# Designing a minibinder against a nickel superoxide dismutase maturation protease

The target was the nickel-type superoxide dismutase maturation protease from Pseudomonadota, possibly a single domain of it. Its binding site combined β-strands, a hydrophobic surface and several flanking arginines.

Target sequence: MLRIFRVQGDSMKPLLDDGDFVLALVIARRARVNRLLVVQHPEYGVIVKRVIGVNADGSCWLGSENASGVDTLKMGQISQEQVLGRVLWRIRR

Starting binder, 85 residues: ESKVTFTIDIFDPNFNYKDLSKKNSPDILRIIRFLYYVSGRKPSKISKEVLKKFYKKMDKDEKEEFKKYLRENKKYHLLKVVEDD

A model of the two together, with the target as the first chain:
Amino acid sequence: MLRIFRVQGDSMKPLLDDGDFVLALVIARRARVNRLLVVQHPEYGVIVKRVIGVNADGSCWLGSENASGVDTLKMGQISQEQVLGRVLWRIRR
Amino acid sequence: ESKVTFTIDIFDPNFNYKDLSKKNSPDILRIIRFLYYVSGRKPSKISKEVLKKFYKKMDKDEKEEFKKYLRENKKYHLLKVVEDD
Repeated sequence: MLRIFRVQGDSMKPLLDDGDFVLALVIARRARVNRLLVVQHPEYGVIVKRVIGVNADGSCWLGSENASGVDTLKMGQISQEQVLGRVLWRIRR
Repeated sequence: ESKVTFTIDIFDPNFNYKDLSKKNSPDILRIIRFLYYVSGRKPSKISKEVLKKFYKKMDKDEKEEFKKYLRENKKYHLLKVVEDD
């Protein structure tokens, strides 16, 4: 239902710093623009990113908060089944 | 990229919250107290405030699913907290 994830890396700075935690809601994982999602990506593993676009079928496009992160096209379209949770709260270290 | 290196199921009775508390900010301590409260351990005023804050961040559909989960898992004390606003 509710899970805590630890952030590693700098691609979400200044929004999330390395070592921060996020509390995520697992039961309702709808993508909406500007939501922060934790997703299972086949190439990049479990990552946290911002939704920058949502398709009619509920799939979405993700963005990083700065240039150090993987770009949207390389991440590709994200289906709802790849979403592990929606971030509700950012827990600063 | 911002990878996730740690996952905690807050309803896992075997979860050891002490490892999280060793390098704490006040927000992490609030989350740990919330996890103890939700797990049926010792509730606190801080944990109720944190639960209410999480509930307020949920949209309508999320609130209904969260309440359904609380009912199905017999967490009536938590359900009362979110319904009393």

All structures and outcomes here reflect a computer's prediction of the interface, not laboratory measurement.

Initially, the binder's strand lay against target Phe5 and Val46, its second helix covered target Leu23 and Trp89, and acidic residues around its third helix met target Arg30, Arg35 and Arg86. Each trial mutated the working design, meaning the best binder up to that point.

## Trial 1: Val50Leu

The Val50Leu variant was predicted to bind more strongly than the starting design. In the binder's second helix, valine had made no steady target contact, whereas leucine packed against target Trp89. The longer hydrophobic side chain probably bridged a gap to the indole ring. Binder Lys57 also gained a hydrogen bond to the backbone of target Leu88. This variant became the working design.

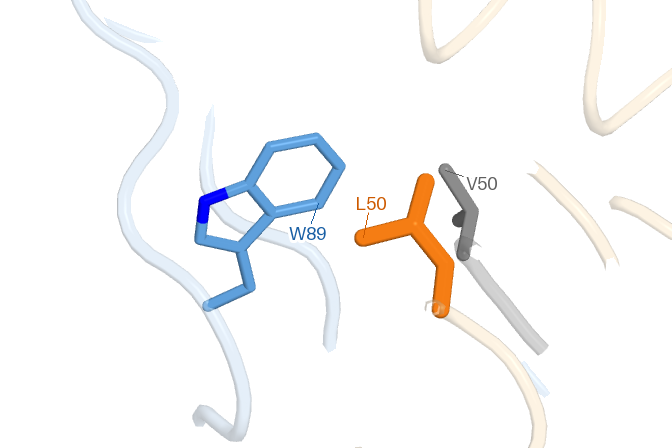
Val50Leu beside target Trp89, with the old side chain gray, the new one orange and target residues blue. Each close-up shows one of several predicted models, with close polar atoms joined by dashes; the discussion ignores those that don't recur across predictions.

## Trial 2: Ile31Pro

Ile31Pro probably left the binder holding the target less tightly. Isoleucine, in the first helix, had touched target Ile4, Trp89 and Ile91; proline exchanged Trp89 for Phe21. Binder Ile10 also lost its backbone hydrogen bond to target Leu2. Proline lacks an amide hydrogen and may have distorted the helix. Ile31 was retained.

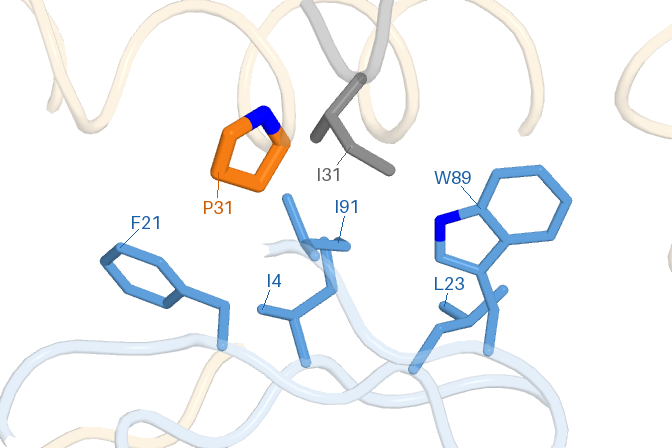
Ile31Pro with target Ile4, Phe21, Leu23, Trp89 and Ile91.

## Trial 3: Thr5His/Glu62Asp

After Thr5His/Glu62Asp, the binder was expected to bind more loosely. In the strand, histidine kept the backbone bond to target Arg6 but packed against that residue instead of Gln8. In the third helix, the shorter aspartate added a salt bridge to target Arg35 but lost packing against Arg86. The added charge pair apparently did not compensate for changes elsewhere, and neither mutation was kept.

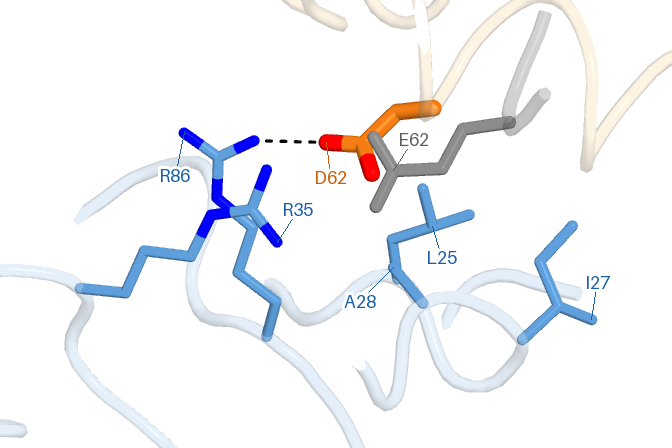
Glu62Asp with target Leu25, Ile27, Ala28, Arg35 and Arg86.

## Trial 4: Ser2Ala/Thr7Leu

With Ser2Ala/Thr7Leu in place, the binder appeared in the prediction to outbind the working design. Near the N-terminus, alanine gave up serine's side-chain hydrogen bonds to target Ser11 and Met12, kept its backbone bonds and packed against Val48. In the strand, Leu7 traded threonine's contact with target Phe5 for packing on Ile4 and Phe21 and a backbone bond to Ile4. Nonpolar side chains plausibly suited these hydrophobic neighbors. Both were carried forward.

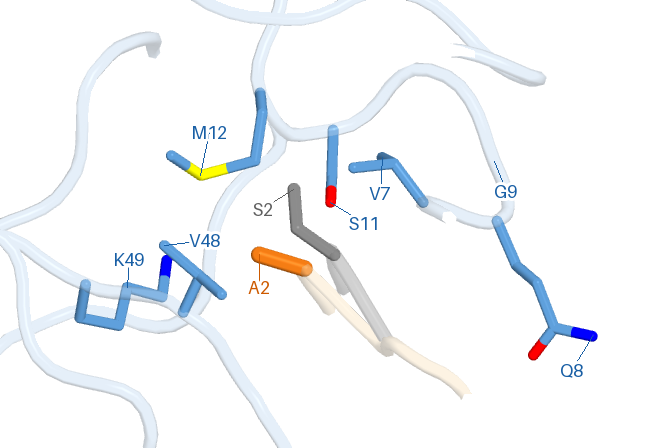
Ser2Ala with target Val7, Gln8, Gly9, Ser11, Met12, Val48 and Lys49.

## Trial 5: Glu1Asp/Val4Ala

Glu1Asp/Val4Ala plausibly improved binding, according to the prediction. The N-terminal aspartate formed a salt bridge with target Lys49, packed on Val70 and, like glutamate, hydrogen-bonded to Ser11. In the strand, alanine shed most of valine's packing, keeping target Phe5 and the backbone bond to Val46. The gain could have come from the charge pair, a less crowded strand or both. The pair entered the working design.

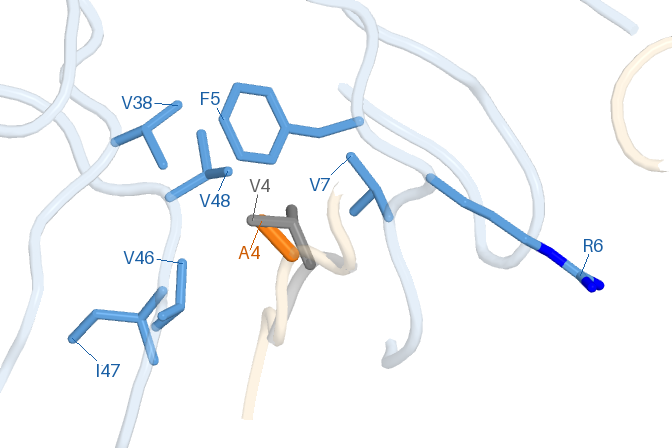
Val4Ala with target Phe5, Arg6, Val7, Val38, Val46, Ile47 and Val48.

## Trial 6: Thr5Glu/Arg30Lys/Glu62Trp

Relative to the working design, Thr5Glu/Arg30Lys/Glu62Trp greatly weakened the predicted association. The variant could not be placed reliably on the target, so its contacts were unknown. Previously, the binder's Thr5 had paired with target Arg6, its first-helix Arg30 had grazed Trp89, and its Glu62 had formed a salt bridge with Arg86. Bulky, neutral tryptophan could not supply that charge, one possible cause. All three were discarded.

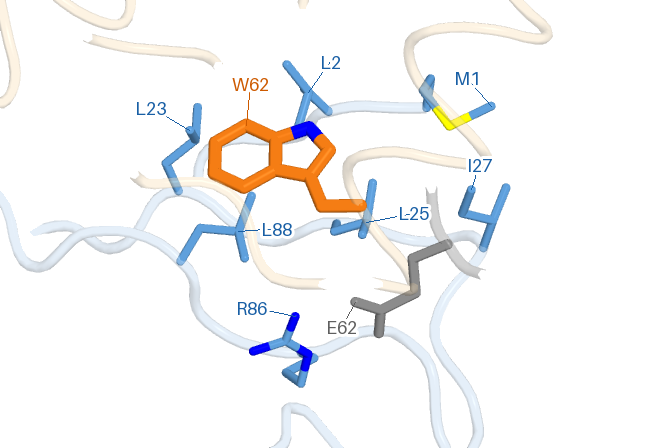
Glu62Trp, laid onto the earlier design's pose, with target Met1, Leu2, Leu23, Leu25, Ile27, Arg86 and Leu88.

## Trial 7: Ala4Thr/Leu20Tyr

The Ala4Thr/Leu20Tyr variant was predicted to bind much less strongly than the working design. Residue 4 now bonded to the backbone of target Arg6 instead of Val46, suggesting that the strand had slipped. Loop residue Leu20 had packed against target Ile4 and Phe21, but tyrosine found no lasting partner. Binder Ile10 also lost its hold on target Leu2. Neither mutation was kept.

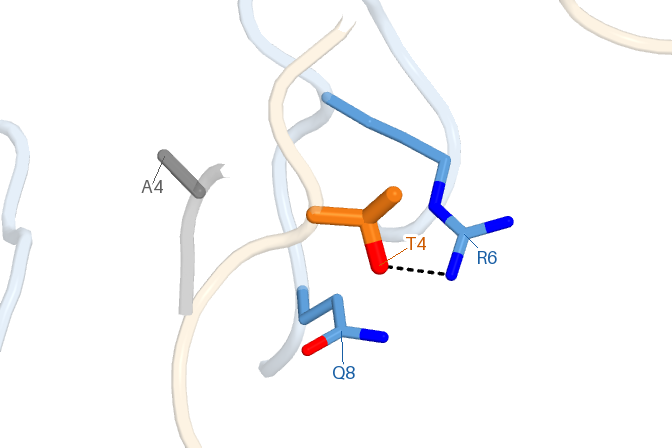
Ala4Thr with target Arg6 and Gln8, the old binder laid onto the new pose.

## Trial 8: Glu65Arg

Glu65Arg probably left the binder holding the target about as tightly. Both side chains packed from the third helix onto target Ile27, and arginine added a hydrogen bond to its backbone. Meanwhile, binder Asp61 lost its salt bridge to target Arg30, so gain and loss may have canceled. Glu65 was retained.

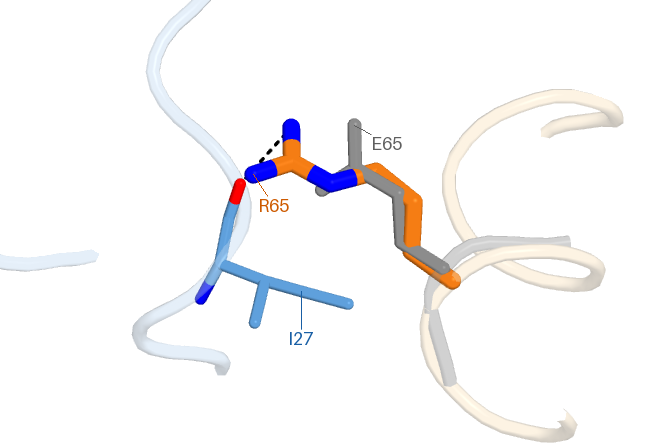
Glu65Arg beside target Ile27.

## Trial 9: Lys3Gln/Leu50Val/Phe54Trp

After Lys3Gln/Leu50Val/Phe54Trp, the binder was expected to bind more loosely. In the strand, glutamine kept the backbone bond to target Gln8 and added a hydrogen bond to the Tyr44 backbone. In the second helix, Trp54 reached target Leu2 as well as phenylalanine's partners, Leu23 and Trp89. Val50, however, lost contact with Trp89, reversing trial 1 and likely contributing to the decline. The working design was unchanged.

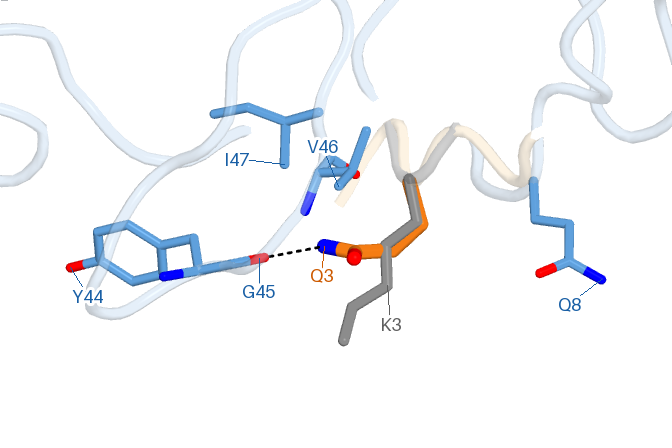
Lys3Gln with target Gln8, Tyr44, Gly45, Val46 and Ile47.

## Trial 10: Thr5Tyr/Tyr69Phe

With Thr5Tyr/Tyr69Phe in place, predicted binding fell far below that of the working design. Tyr5 kept the strand's bond to target Arg6 and added packing and a hydrogen bond with Gln8. In the third helix, Phe69 touched target Met1 as tyrosine had. Although binder Phe11 lost contact with target Leu2, the contacts did not explain so large a decline. Both mutations were dropped.

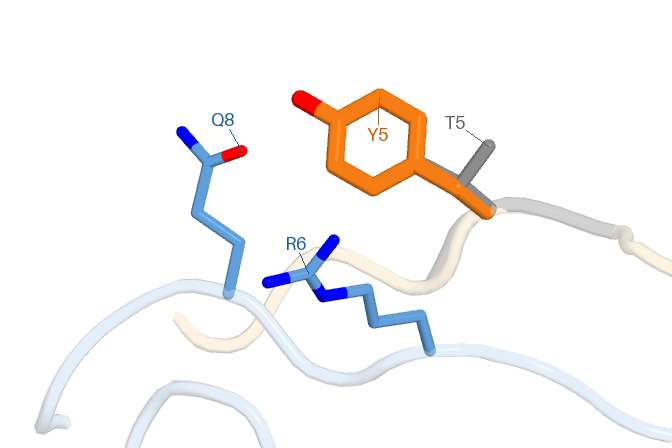
Thr5Tyr with target Arg6 and Gln8.

## Trial 11: Ala2Leu/Ala4Leu

Ala2Leu/Ala4Leu plausibly worsened binding, according to the prediction. Leu4 added packing from the strand against target Val7, Val38, Ile47 and Val48. Leu2 also gained hydrophobic contacts but lost the backbone bond to target Val48. The larger side chains may have wedged the backbones apart, so the alanines stayed.

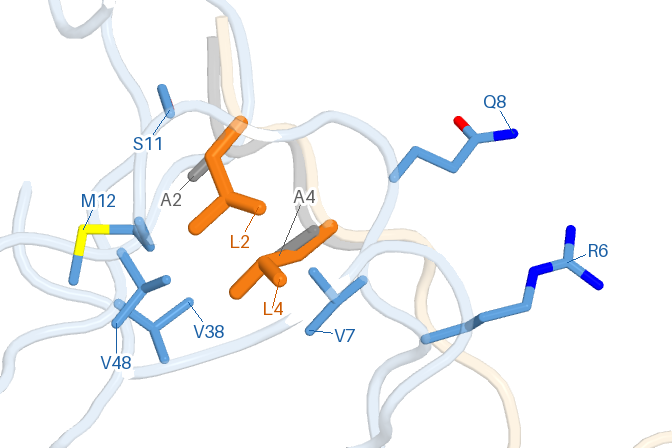
Ala2Leu and Ala4Leu with target Arg6, Val7, Gln8, Ser11, Met12, Val38 and Val48.

## Trial 12: Lys3Tyr/Thr5Gln/Phe34Met

Relative to the working design, Lys3Tyr/Thr5Gln/Phe34Met greatly weakened the predicted association. Both strand positions kept their backbone bonds, and Tyr3 added packing on target Ile47. Met34, in the first helix, only brushed target Leu2, like phenylalanine. These contacts left the large drop unexplained, though binder Ile10 and Lys57 lost interactions with target Leu23 and Leu88, respectively. None was kept.

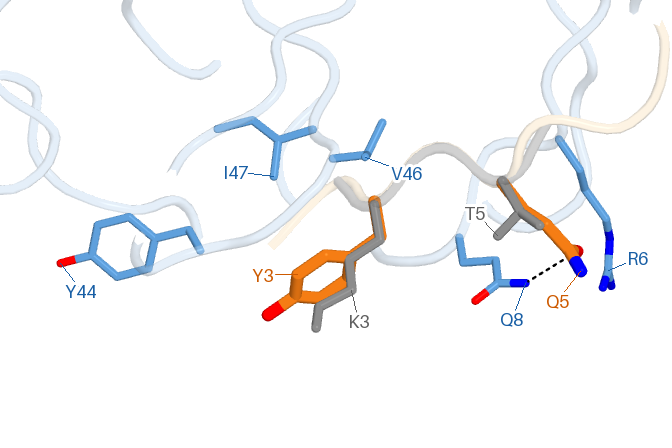
Lys3Tyr and Thr5Gln with target Arg6, Gln8, Tyr44, Val46 and Ile47.

## Trial 13: Arg30Val/Phe34His

The Arg30Val/Phe34His variant was predicted to bind much less strongly than the working design. Both first-helix positions lost their light contacts, with target Trp89 and Leu2 respectively, and binder Leu20 left target Phe21. Valine favors helices less than arginine, and histidine is more polar than phenylalanine, so the pair may have unsettled the binder's fold. Both were discarded.

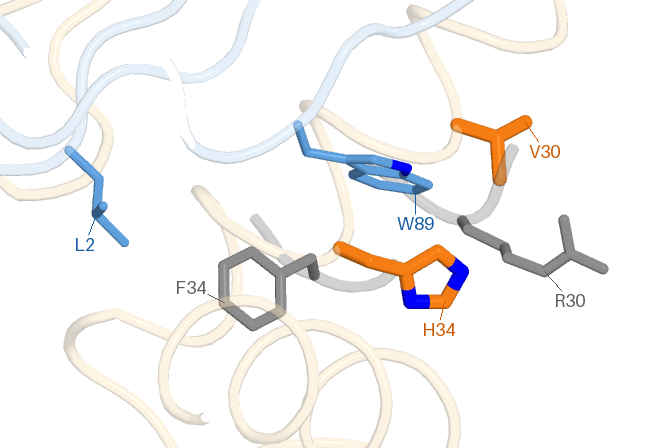
Arg30Val and Phe34His with target Leu2 and Trp89.

## Trial 14: Phe11His/Phe66Tyr

Phe11His/Phe66Tyr probably left the binder holding the target less tightly. The two phenylalanines, in a loop and the third helix, had each covered target Met1 and Leu2. His11 kept only Met1, and Tyr66 only Leu2. More polar rings seemed ill suited to this hydrophobic terminus, and the phenylalanines were retained.

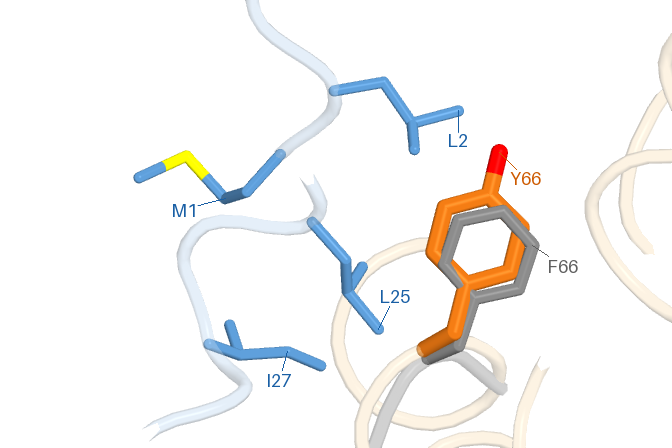
Phe66Tyr with target Met1, Leu2, Leu25 and Ile27.

## Trial 15: Ile10Val/Lys23Tyr/Ile31Leu

After Ile10Val/Lys23Tyr/Ile31Leu, the binder was expected to bind more tightly. Just beyond the strand, Val10 kept its contacts with target Leu2 and Ile4 but lost Leu23. Loop residue Lys23 had sat near the like-charged target Arg93; tyrosine instead packed against Arg93 and Phe21. In the first helix, Leu31 added target Ile91 to Ile4 and Trp89. Relieved repulsion and broader packing could both have helped. All three were carried forward.

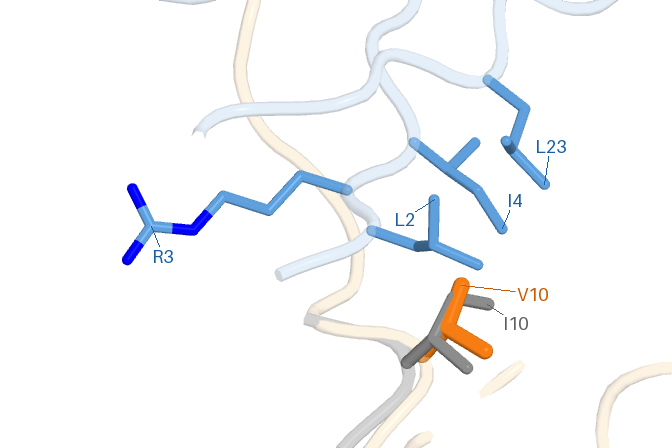
Ile10Val with target Leu2, Arg3, Ile4 and Leu23.

## Trial 16: Thr5Tyr/Ile8Phe/Ser47Gly

With Thr5Tyr/Ile8Phe/Ser47Gly in place, the binder appeared in the prediction to match the working design. Tyr5 again engaged target Gln8, Phe8 reproduced isoleucine's packing and backbone bond with target Ile4, and second-helix residue 47 still made no steady contact. Tolerance of Tyr5 here cast suspicion on Tyr69Phe in trial 10, although the backgrounds differed. The mutations were not adopted.

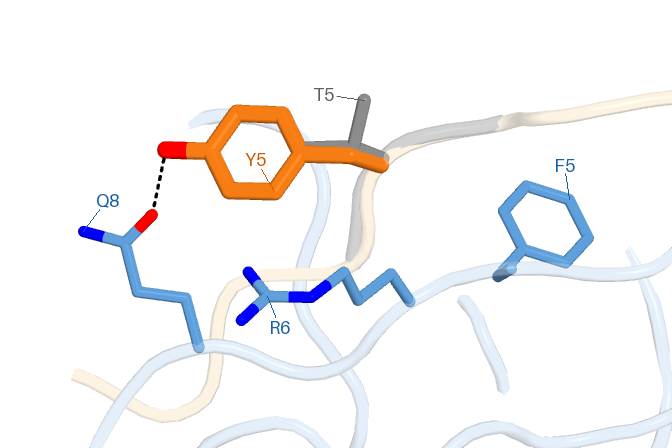
Thr5Tyr with target Phe5, Arg6 and Gln8.

## The final design

The best design came from trial 15 and was predicted to bind far better than the start, with a confidently modeled interface. It carried Glu1Asp/Ser2Ala/Val4Ala/Thr7Leu/Ile10Val/Lys23Tyr/Ile31Leu/Val50Leu.

Final sequence: DAKATFLIDVFDPNFNYKDLSKYNSPDILRLIRFLYYVSGRKPSKISKELLKKFYKKMDKDEKEEFKKYLRENKKYHLLKVVEDD

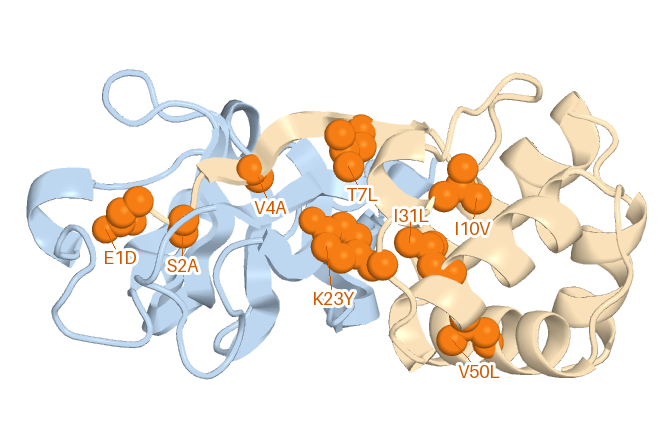
The final complex, with the target pale blue, the binder pale orange and side chains that differ from the start as orange spheres.

## What the target wants from a binder

The predictions favored an extended binder segment, residues 2 to 10, hydrogen-bonded to the backbones of target Leu2, Ile4, Arg6, Gln8, Val46 and Val48. Alanines at binder positions 2 and 4 suited this pairing, and leucine at 7 reached target Phe21.

They also favored hydrophobic cover: binder Leu31, Leu50 and Phe54 around target Trp89, Leu20 and Tyr23 on target Phe21, and phenylalanines at 11 and 66 near the target's N-terminus. At the edges, binder Asp1, Asp59, Asp61 and Glu62 complemented target Lys49 and the arginines.

The predictions disfavored proline at binder position 31, bulky residues at 2 and 4 together, and more polar rings at 11 and 66 together. Replacing binder Arg30 or Phe34 always accompanied large predicted losses, despite their light contacts. Most mutations were tested in groups, so only Val50Leu was shown to improve predicted binding on its own.